What are we trying to bind? The target is a response regulator receiver domain from the bacterium Ohtaekwangia, possibly one domain of a longer protein. Such domains typically take up a phosphoryl group as part of bacterial signalling.

The target's sequence: MTKKIMVVEDTPDLLQHVTDFLTMEGYDVEPCANGHEAYKRLVYSIPDLIITDLLMPKLDGFALIEKIAQDKMMRNIPIAIFSAKPPHENEARALSLNVKAFIKKPCSLDDLHEVIKSILDK

Where does the binder sit? The site combines a loop at Pro86, Pro87 and His88, the helix that follows with Glu89, Ala92 and Arg93, a strand from Ala101 to Lys104, and a helix running from Asp111 to Ile119, with Lys122 just beyond. It is a mixed surface: a greasy middle, with charges of both signs around it.

The binder is a nanobody, numbered here straight along its chain. Two of its loops, CDR2 and CDR3, do most of the touching.

The starting nanobody: QVQLVESGGGVVQTGDSLMLSCTVSGHTFSDYAVGWFRQTPRKQREFVAAIRWSDGSTIYGNSVKGRFTVSRDNAKNMVYLRMNSLKPEDTAVYFCAVNRLGILAVDLQDLYDYWGQGTQVTVSS

Structure prediction before any mutation:
């Protein structure tokens, strides 16, 4: 079964590069430019993994993670955070049950892929 | 050769505090993360907390949130796990482990490349 990955990233070039890379690696990639777009799509389509930045316009990554955690259909989706900023002292925003990794930018696409495989091969 | 050595384990009473140490040596990584895990005889190894060496950012497992604090001392090459308000359920062998990529990985044990020998913590009623 082809694994489905939602990538939420507001930097268009980076979103495209990650999407292209993961598509070539054999994943079904659903790119989203912000948390609002991501949440709207989650109503109709549940991915196997969400990769999200924290700092985005409209609905930021913390707000997205919180909304996912409150929804019974979504709250089991594993989440990897891919962000230039580390989690703040406010642990509650970073500690939803389904956050599996925090990956600091910059990160090579090969290293990102190793994290993705670790999450999805469970 | 990378070496991780845990210390500070022991027998304590319910409600006590205890601090574990992990010394990380023998590496040339530009950045890395140190995770704490614990193991009881009847359960899978459980994630406790992790800290990224370069910036001190942290993540905690849900069962220990608010009671345990992970920290590091760059000058001493040490990572600490301060455990407060200990319960009998915290009784376990505690391991430190290193992720050479600097990734704060929760319960993804395959991303931790190097493991210590473990130190026993026993919490009496």
């Amino acid at each position: 079964m082809t694994k489905k990955i939602m990538v939420v990233e507001d930097t268009p070039d980076l979103l495209q590069h990650v999407t292209d890379f993961l598509t070539m690696e054999g994943y079904d990639v659903e790119p989203c430019a912000n948390g609002h777009e991501a949440y709207k799509r989650l109503v109709y389509s549940i991915p196997d993994l969400i990769i999200t930045d924290l700092l985005m316009p409209k609905l930021d990554g913390f707000a997205l993670i919180e909304k996912i955690a409150q929804d019974k259909m979504m709250r089991n989706i594993p989440i990897a955070i891919f962000s230039a900023k580390p989690p703040h002292e406010n642990e509650a925003r970073a500690l939803s049950l389904n956050v599996k990794a925090f990956i600091k930018k910059p990160c090579s696409l090969d290293d990102l892929h190793e994290v993705i495989k670790s999450i999805l091969d469970k | 050769q990378v070496q991780l050595v845990e210390s500070g384990g022991g027998v304590v009473q319910t409600g006590d505090s205890l601090m574990l140490s992990c010394t990380v040596s023998g590496h040339t990584f530009s950045d890395y993360a140190v995770g704490w895990f614990r193991q009881t005889p009847r359960k899978q190894r459980e994630f406790v907390a992790a800290i990224r060496w370069s910036d001190g950012s942290t993540i905690y497992g849900n069962s220990v949130k608010g009671r345990f604090t992970v920290s590091r001392d760059n000058a001493k090459n040490m990572v600490y796990l301060r455990m407060n308000s200990l319960k009998p359920e915290d009784t376990a062998v505690y391991f430190c482990a290193v992720n050479r990529l600097g990734i704060l990985a929760v319960d993804l044990q395959d991303l931790y490349d190097y493991w210590g020998q473990g130190t026993q913590v026993t919490v009496s009623s």

Everything said here about binding, structures and outcomes alike, comes from computer prediction and not from measurement.

In the starting model, CDR2 sends Arg52 to the target's Phe102 and Lys104, and Asp55 forms a salt bridge with that lysine. In CDR3, the backbones of Leu104 and Val106 hydrogen-bond to the backbones of the target's Phe102 and Lys100. This is our first baseline; each design is judged against the best so far.

Would Ile59→Leu + Ile103→Phe + Leu104→Phe, one swap in CDR2 and two in CDR3, help or hurt the interaction with the target? Hurt, and by a large predicted margin. In the baseline, binder Ile59 rests on the target's Leu95, Ile103 on Val115, and Leu104 on Phe102. With all three swaps, the model no longer places the binder reliably, so there are no new contacts to read. Two added aromatic rings may be too bulky here, but the trio cannot tell us which swap does the damage. The baseline is unchanged.

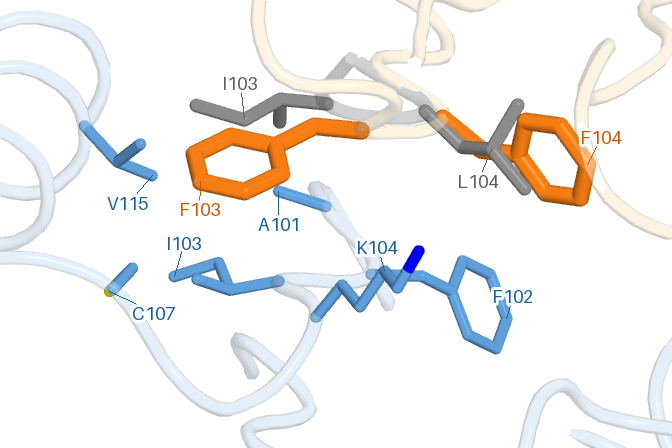
Ile103→Phe + Leu104→Phe near the target's Phe102 and Val115, with the old side chains in gray, the new ones in orange and the target's residues in blue. These views use one predicted model apiece and draw its polar contacts as dashes; the description keeps to bonds found in a majority of the models.

Does Thr58→Pro, in CDR2, leave the binding affinity of the binder intact? No, predicted affinity actually increases. Thr58 has no steady contact with the target, whereas Pro58 lies against the target's Glu89. The binder's neighbouring Tyr60 now reaches Glu89 too. A plausible reason is that proline's stiff, compact ring suits a spot where threonine does little. Pro58 joins the baseline.

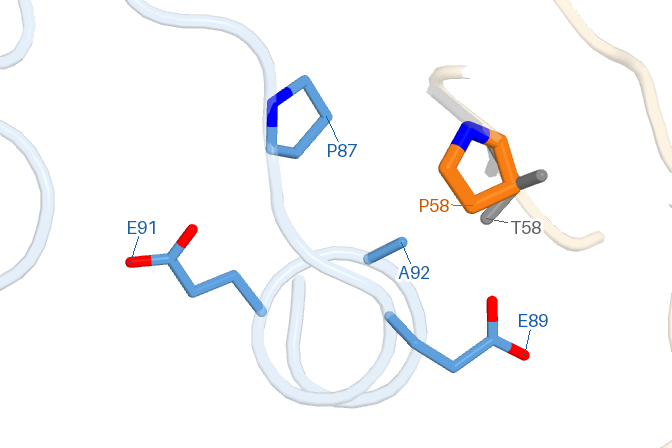
Thr58→Pro beside the target's Glu89 and Ala92.

Is there any binding benefit from Leu104→Phe alone, in CDR3? None; it's a predicted liability, and a large one. Curiously, the direct contacts survive: Phe104 keeps its backbone hydrogen bond with the target's Phe102 and still lies against it. What disappears is at CDR2's end, where Pro58 and Tyr60 lose their hold on Glu89. Perhaps the rigid ring takes more room than leucine and disturbs the fit beyond its own position. So this swap is harmful by itself, whatever its partners did in the earlier trio. The baseline keeps Leu104.

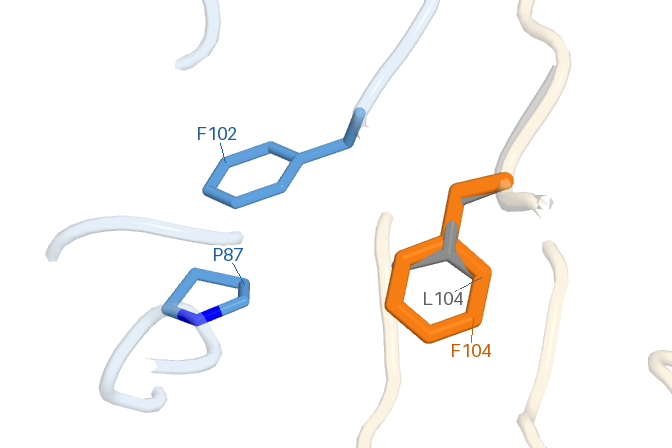
Leu104→Phe against the target's Phe102.

How would we summarise the binding consequence of Leu101→Ala, in CDR3? Enhanced binding, by prediction. Leu101 leans on the target's Asp111, and Ala101 hardly meets it. Elsewhere, binder Asp55 comes to rest on Pro86. Losing a contact and gaining rank sounds odd, but a greasy leucine against a charged aspartate is a poor match, so little of value may be lost. Ala101 joins Pro58 in the baseline.

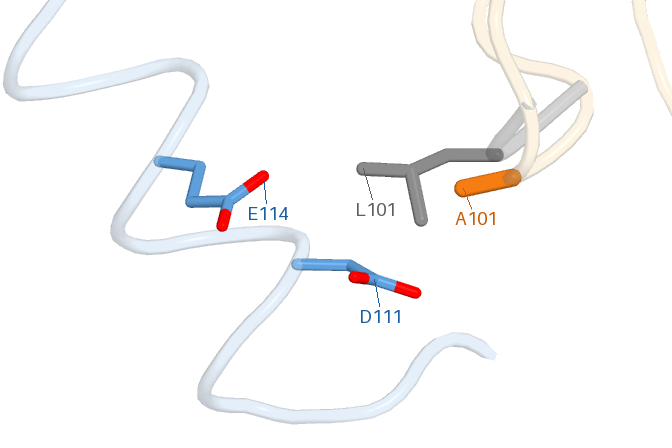
Leu101→Ala near the target's Asp111 and Glu114.

Position 104 again: would Leu104→Met help or hurt the interaction with the target? Neither, really; the prediction is about level. Met104 keeps both the backbone hydrogen bond and the side-chain contact with the target's Phe102. Asp55 loses Pro86 and Pro58 loses Glu89, yet the ranking barely moves. Methionine is greasy like leucine and more flexible than phenylalanine, which may be why it is tolerated. The baseline stays with Leu104.

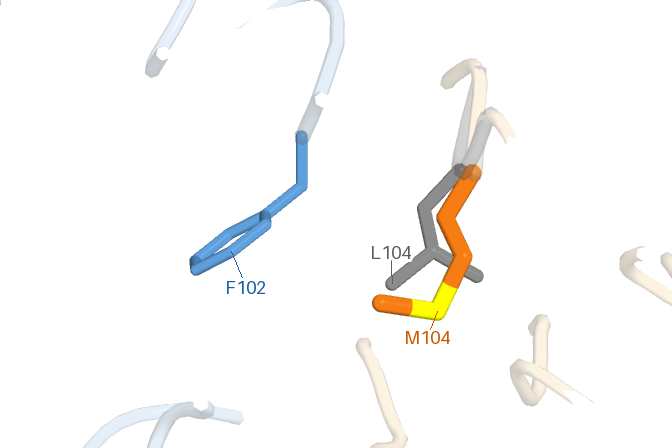
Leu104→Met against the target's Phe102.

Does Pro58→Phe + Ala101→His + Ala105→Ser, the first in CDR2 and the others in CDR3, leave the binding affinity intact? No, predicted affinity drops, and far. Phe58 touches more than Pro58 does, adding the target's Arg93 to Glu89 and Ala92. His101 now rests on Asp111, while Ser105 makes the same faint contacts as Ala105. Against that, Ile59 lets go of Leu95 and Tyr60 loses its hydrogen bond to Glu89. Larger side chains may be displacing their neighbours, but the three swaps cannot be separated. The baseline is unchanged.

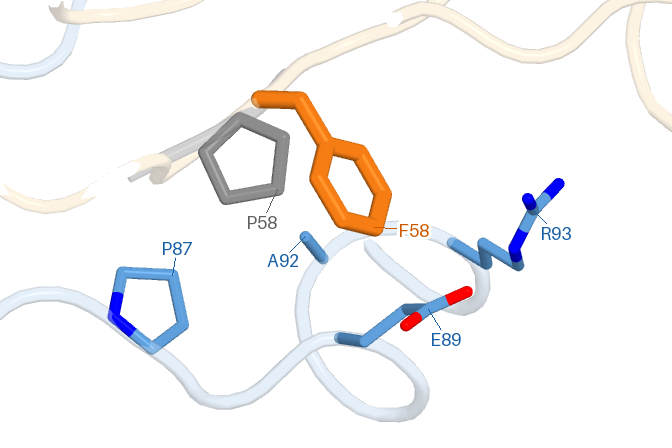
Pro58→Phe beside the target's Glu89, Ala92 and Arg93.

Is there any binding benefit from Arg100→Thr + Asp107→Arg + Asp110→Ser, all in CDR3? None; the trio is a severe predicted liability. Baseline Arg100 has no steady contact, Asp107 only brushes the target's Lys122, and Asp110 hydrogen-bonds to Ser118 and forms a salt bridge with Lys122. With the swaps, no dependable placement emerges. Charge offers a likely reason: two acids near a lysine are gone, and one has become a positive arginine. Which swap matters most stays open, and the baseline stands.

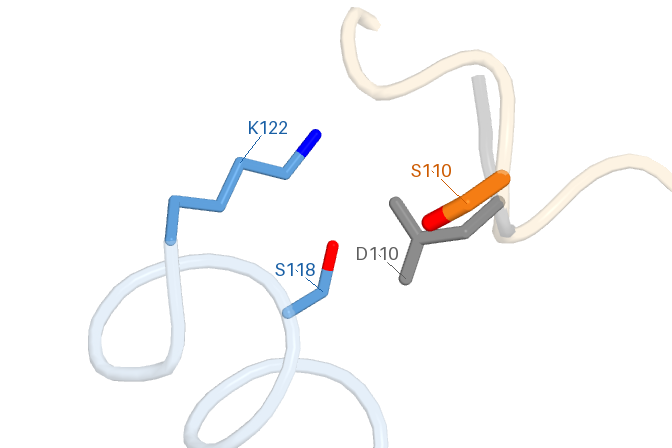
Asp110→Ser near the target's Ser118 and Lys122, with the variant laid onto the earlier design's pose.

How would we summarise the binding consequence of Leu111→Ser, in CDR3? Reduced binding, by prediction. Leu111 covers the target's Glu114, Val115 and Ser118. Ser111 gives up that cover for a hydrogen bond to Ser118, while Asp110 loses its own bond to the same serine. A small polar side chain probably cannot replace leucine's greasy contact with Val115. Leu111 stays in the baseline.

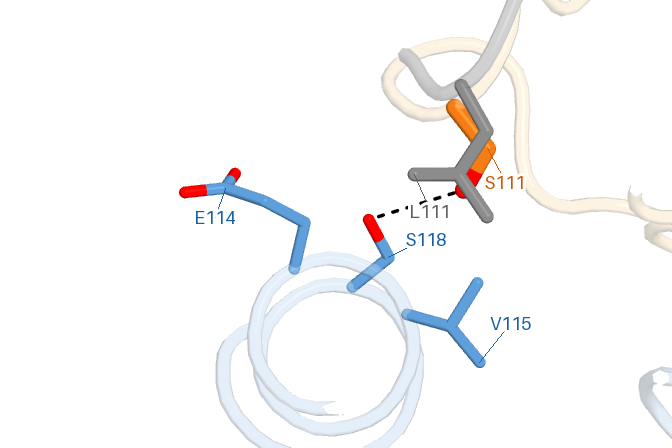
Leu111→Ser near the target's Glu114, Val115 and Ser118.

Would Val106→Ala, in CDR3, help or hurt the interaction with the target? Hurt, the model predicts. Ala106 keeps the backbone hydrogen bond with the target's Lys100 and still lies against it. Further off, Ile59 loses Leu95 and Tyr60 loses its contact with Ala92. Alanine's smaller side chain may simply fill the space less well. The baseline keeps Val106.

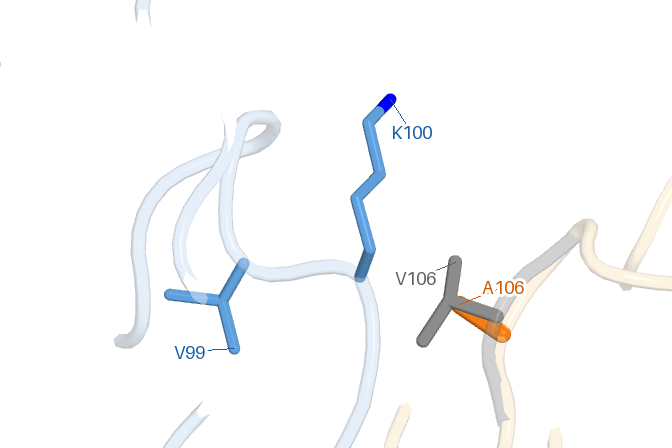
Val106→Ala beside the target's Val99 and Lys100.

Does Ser57→Trp, in CDR2, leave the binding affinity intact? No, predicted affinity drops. That may surprise us, because Ser57 touches only the target's Pro86, while Trp57 reaches Lys85, Pro86, Pro87 and Phe102. But Asp55 loses Pro86, and Pro58 and Tyr60 both lose their contact with Glu89. The likely lesson is size: one large side chain gains its contacts at its neighbours' expense. Ser57 remains in the baseline.

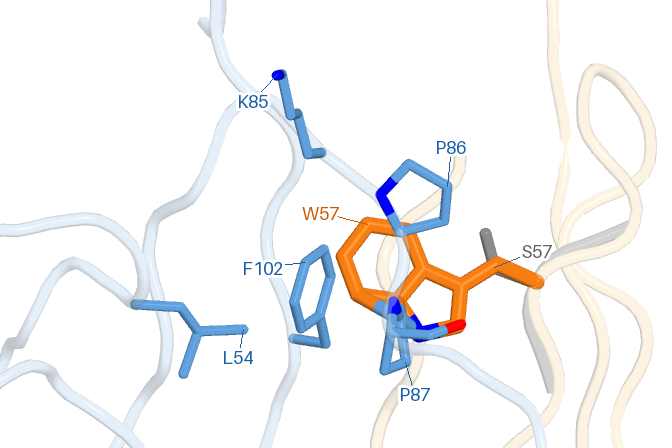
Ser57→Trp among the target's Lys85, Pro86, Pro87 and Phe102.

Is there any binding benefit from Ser54→Leu + Ile59→Met + Leu104→Met, two swaps in CDR2 and one in CDR3? Yes, a predicted benefit. Ser54 only grazes the target's Lys104, and Leu54 has no steady contact at all. Met59 moves from Leu95 to Phe102, where Met104 keeps its place and Arg52 now rests as well. Two salt bridges vanish, Asp55 with Lys104 and Asp110 with Lys122. Closer greasy cover of Phe102 may outweigh them. Since Leu104→Met alone is about level, the gain seems to need at least one of the other swaps, but we cannot say which. All three enter the baseline.

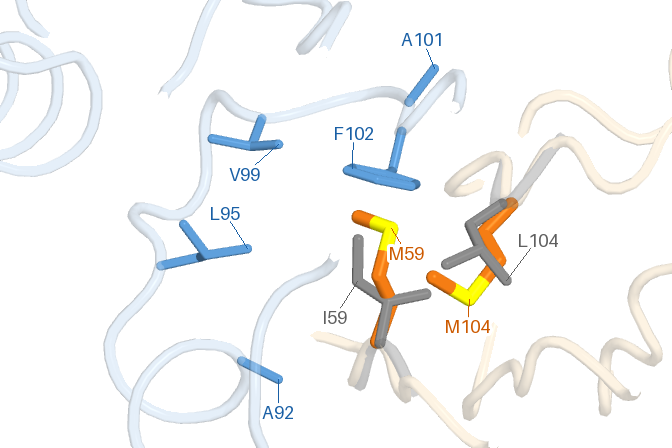
Ile59→Met + Leu104→Met around the target's Leu95 and Phe102.

How would we summarise the binding consequence of Arg52→Lys, in CDR2? Reduced binding, by prediction. Arg52 lies against the target's Phe102 and Lys104; Lys52 keeps only Lys104. Asp55 regains its salt bridge with Lys104, but that does not rescue the design. Both side chains are positive, so charge is not the difference. More likely, arginine's broad, flat end covers an aromatic ring better. Arg52 stays.

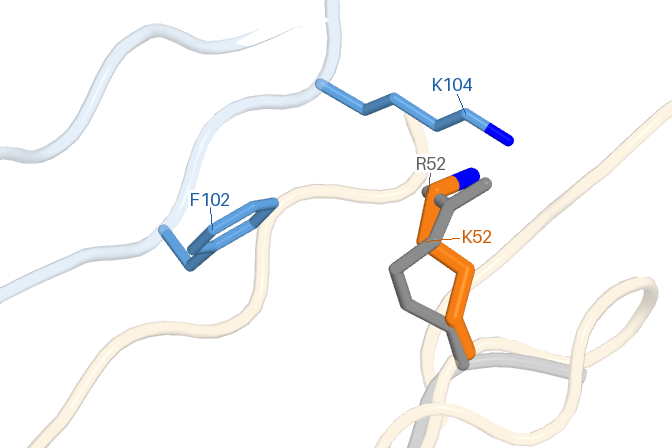
Arg52→Lys near the target's Phe102 and Lys104.

Would Ala101→Arg, in CDR3, help or hurt the interaction with the target? Neither, really, by prediction. Ala101 scarcely meets the target's Asp111, whereas Arg101 forms salt bridges with Asp111 and Glu114. Opposite charges pair as expected, yet the ranking hardly shifts; perhaps stripping water from those charges costs what the pairing returns. The baseline keeps Ala101.

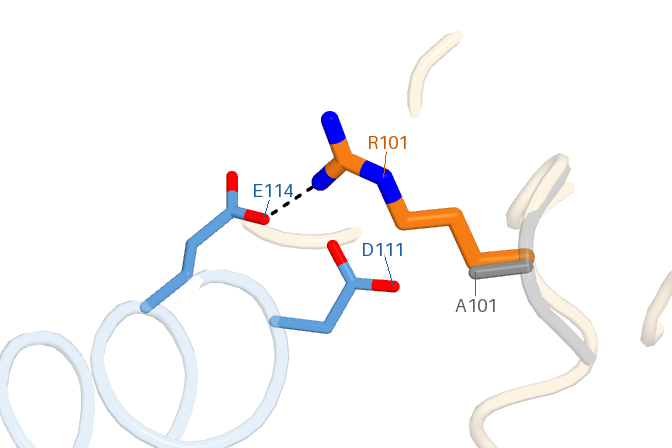
Ala101→Arg facing the target's Asp111 and Glu114.

Does Arg52→Pro + Ile103→Val + Leu111→Thr, one swap in CDR2 and two in CDR3, leave the binding affinity intact? No, predicted affinity drops steeply. The baseline has Arg52 on the target's Phe102 and Lys104, Ile103 on Ile103 and Val115, and Leu111 on Glu114, Val115 and Ser118. The variant has no trustworthy placement. All three swaps shorten a side chain, so lost cover is a fair guess, though the blame cannot be divided. The baseline holds.

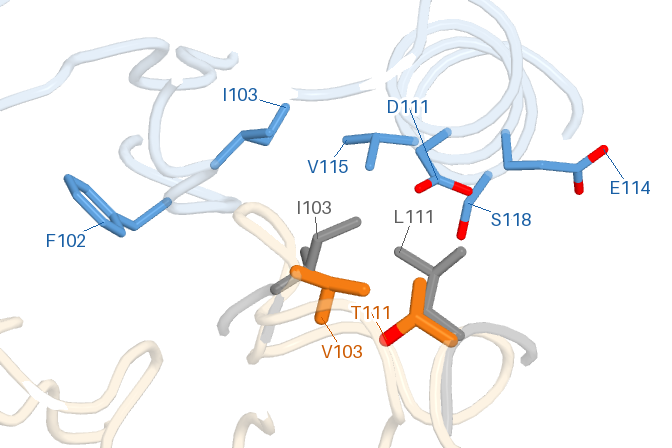
Ile103→Val + Leu111→Thr near the target's Ile103, Val115 and Ser118, with the variant laid onto the earlier design's pose.

Is there any binding benefit from Arg52→Pro by itself? None; it's a large predicted liability. Pro52 leaves Phe102 and Lys104 for the target's Pro87, and the whole binder shifts. New contacts appear, including a salt bridge from Asp107 to Lys100, but Pro58 loses Glu89 and Ala92, and Tyr60 loses its hydrogen bond to Glu89. Short, uncharged proline cannot do arginine's job of covering Phe102. This swap alone is enough to do harm, and the baseline keeps Arg52.

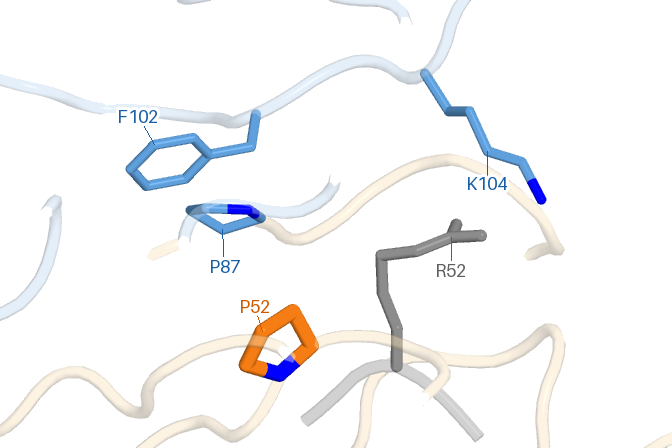
Arg52→Pro near the target's Pro87, Phe102 and Lys104.

So which design stands best? The one carrying Ser54→Leu + Thr58→Pro + Ile59→Met + Leu101→Ala + Leu104→Met, predicted to be far better than the start.

The best design's sequence: QVQLVESGGGVVQTGDSLMLSCTVSGHTFSDYAVGWFRQTPRKQREFVAAIRWLDGSPMYGNSVKGRFTVSRDNAKNMVYLRMNSLKPEDTAVYFCAVNRAGIMAVDLQDLYDYWGQGTQVTVSS

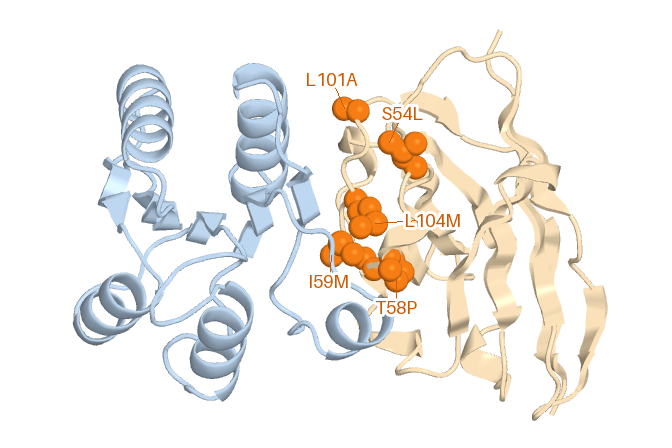
The whole final complex, with the target in pale blue, the binder in pale orange and the side chains that differ from the start as orange spheres.

What, then, does this target want from a binder? At its centre, the predictions favor covering Phe102: arginine at binder position 52, not lysine or proline, and a flexible greasy side chain at 104, where leucine and methionine serve but phenylalanine does not. Methionine at 59 also reaches Phe102, though its share of the credit is unsettled.

Beside Glu89 and Ala92, they favor compact proline at 58, next to a Tyr60 that also contacts Arg93. Phenylalanine at 58 fares badly only in company, so its own effect is unknown. At 57, small serine is favored over tryptophan.

Along the far helix, they favor leucine at 111 to cover Val115, and valine over alanine at 106, beside Lys100. At 101, alanine improves on leucine, and arginine's extra salt bridges add nothing clear. Keeping the acids at 107 and 110 near Lys122 looks prudent, though those were only changed together.

What should we avoid? Bulk that pushes neighbours off Glu89, and the assumption that more contacts must mean a better predicted binder.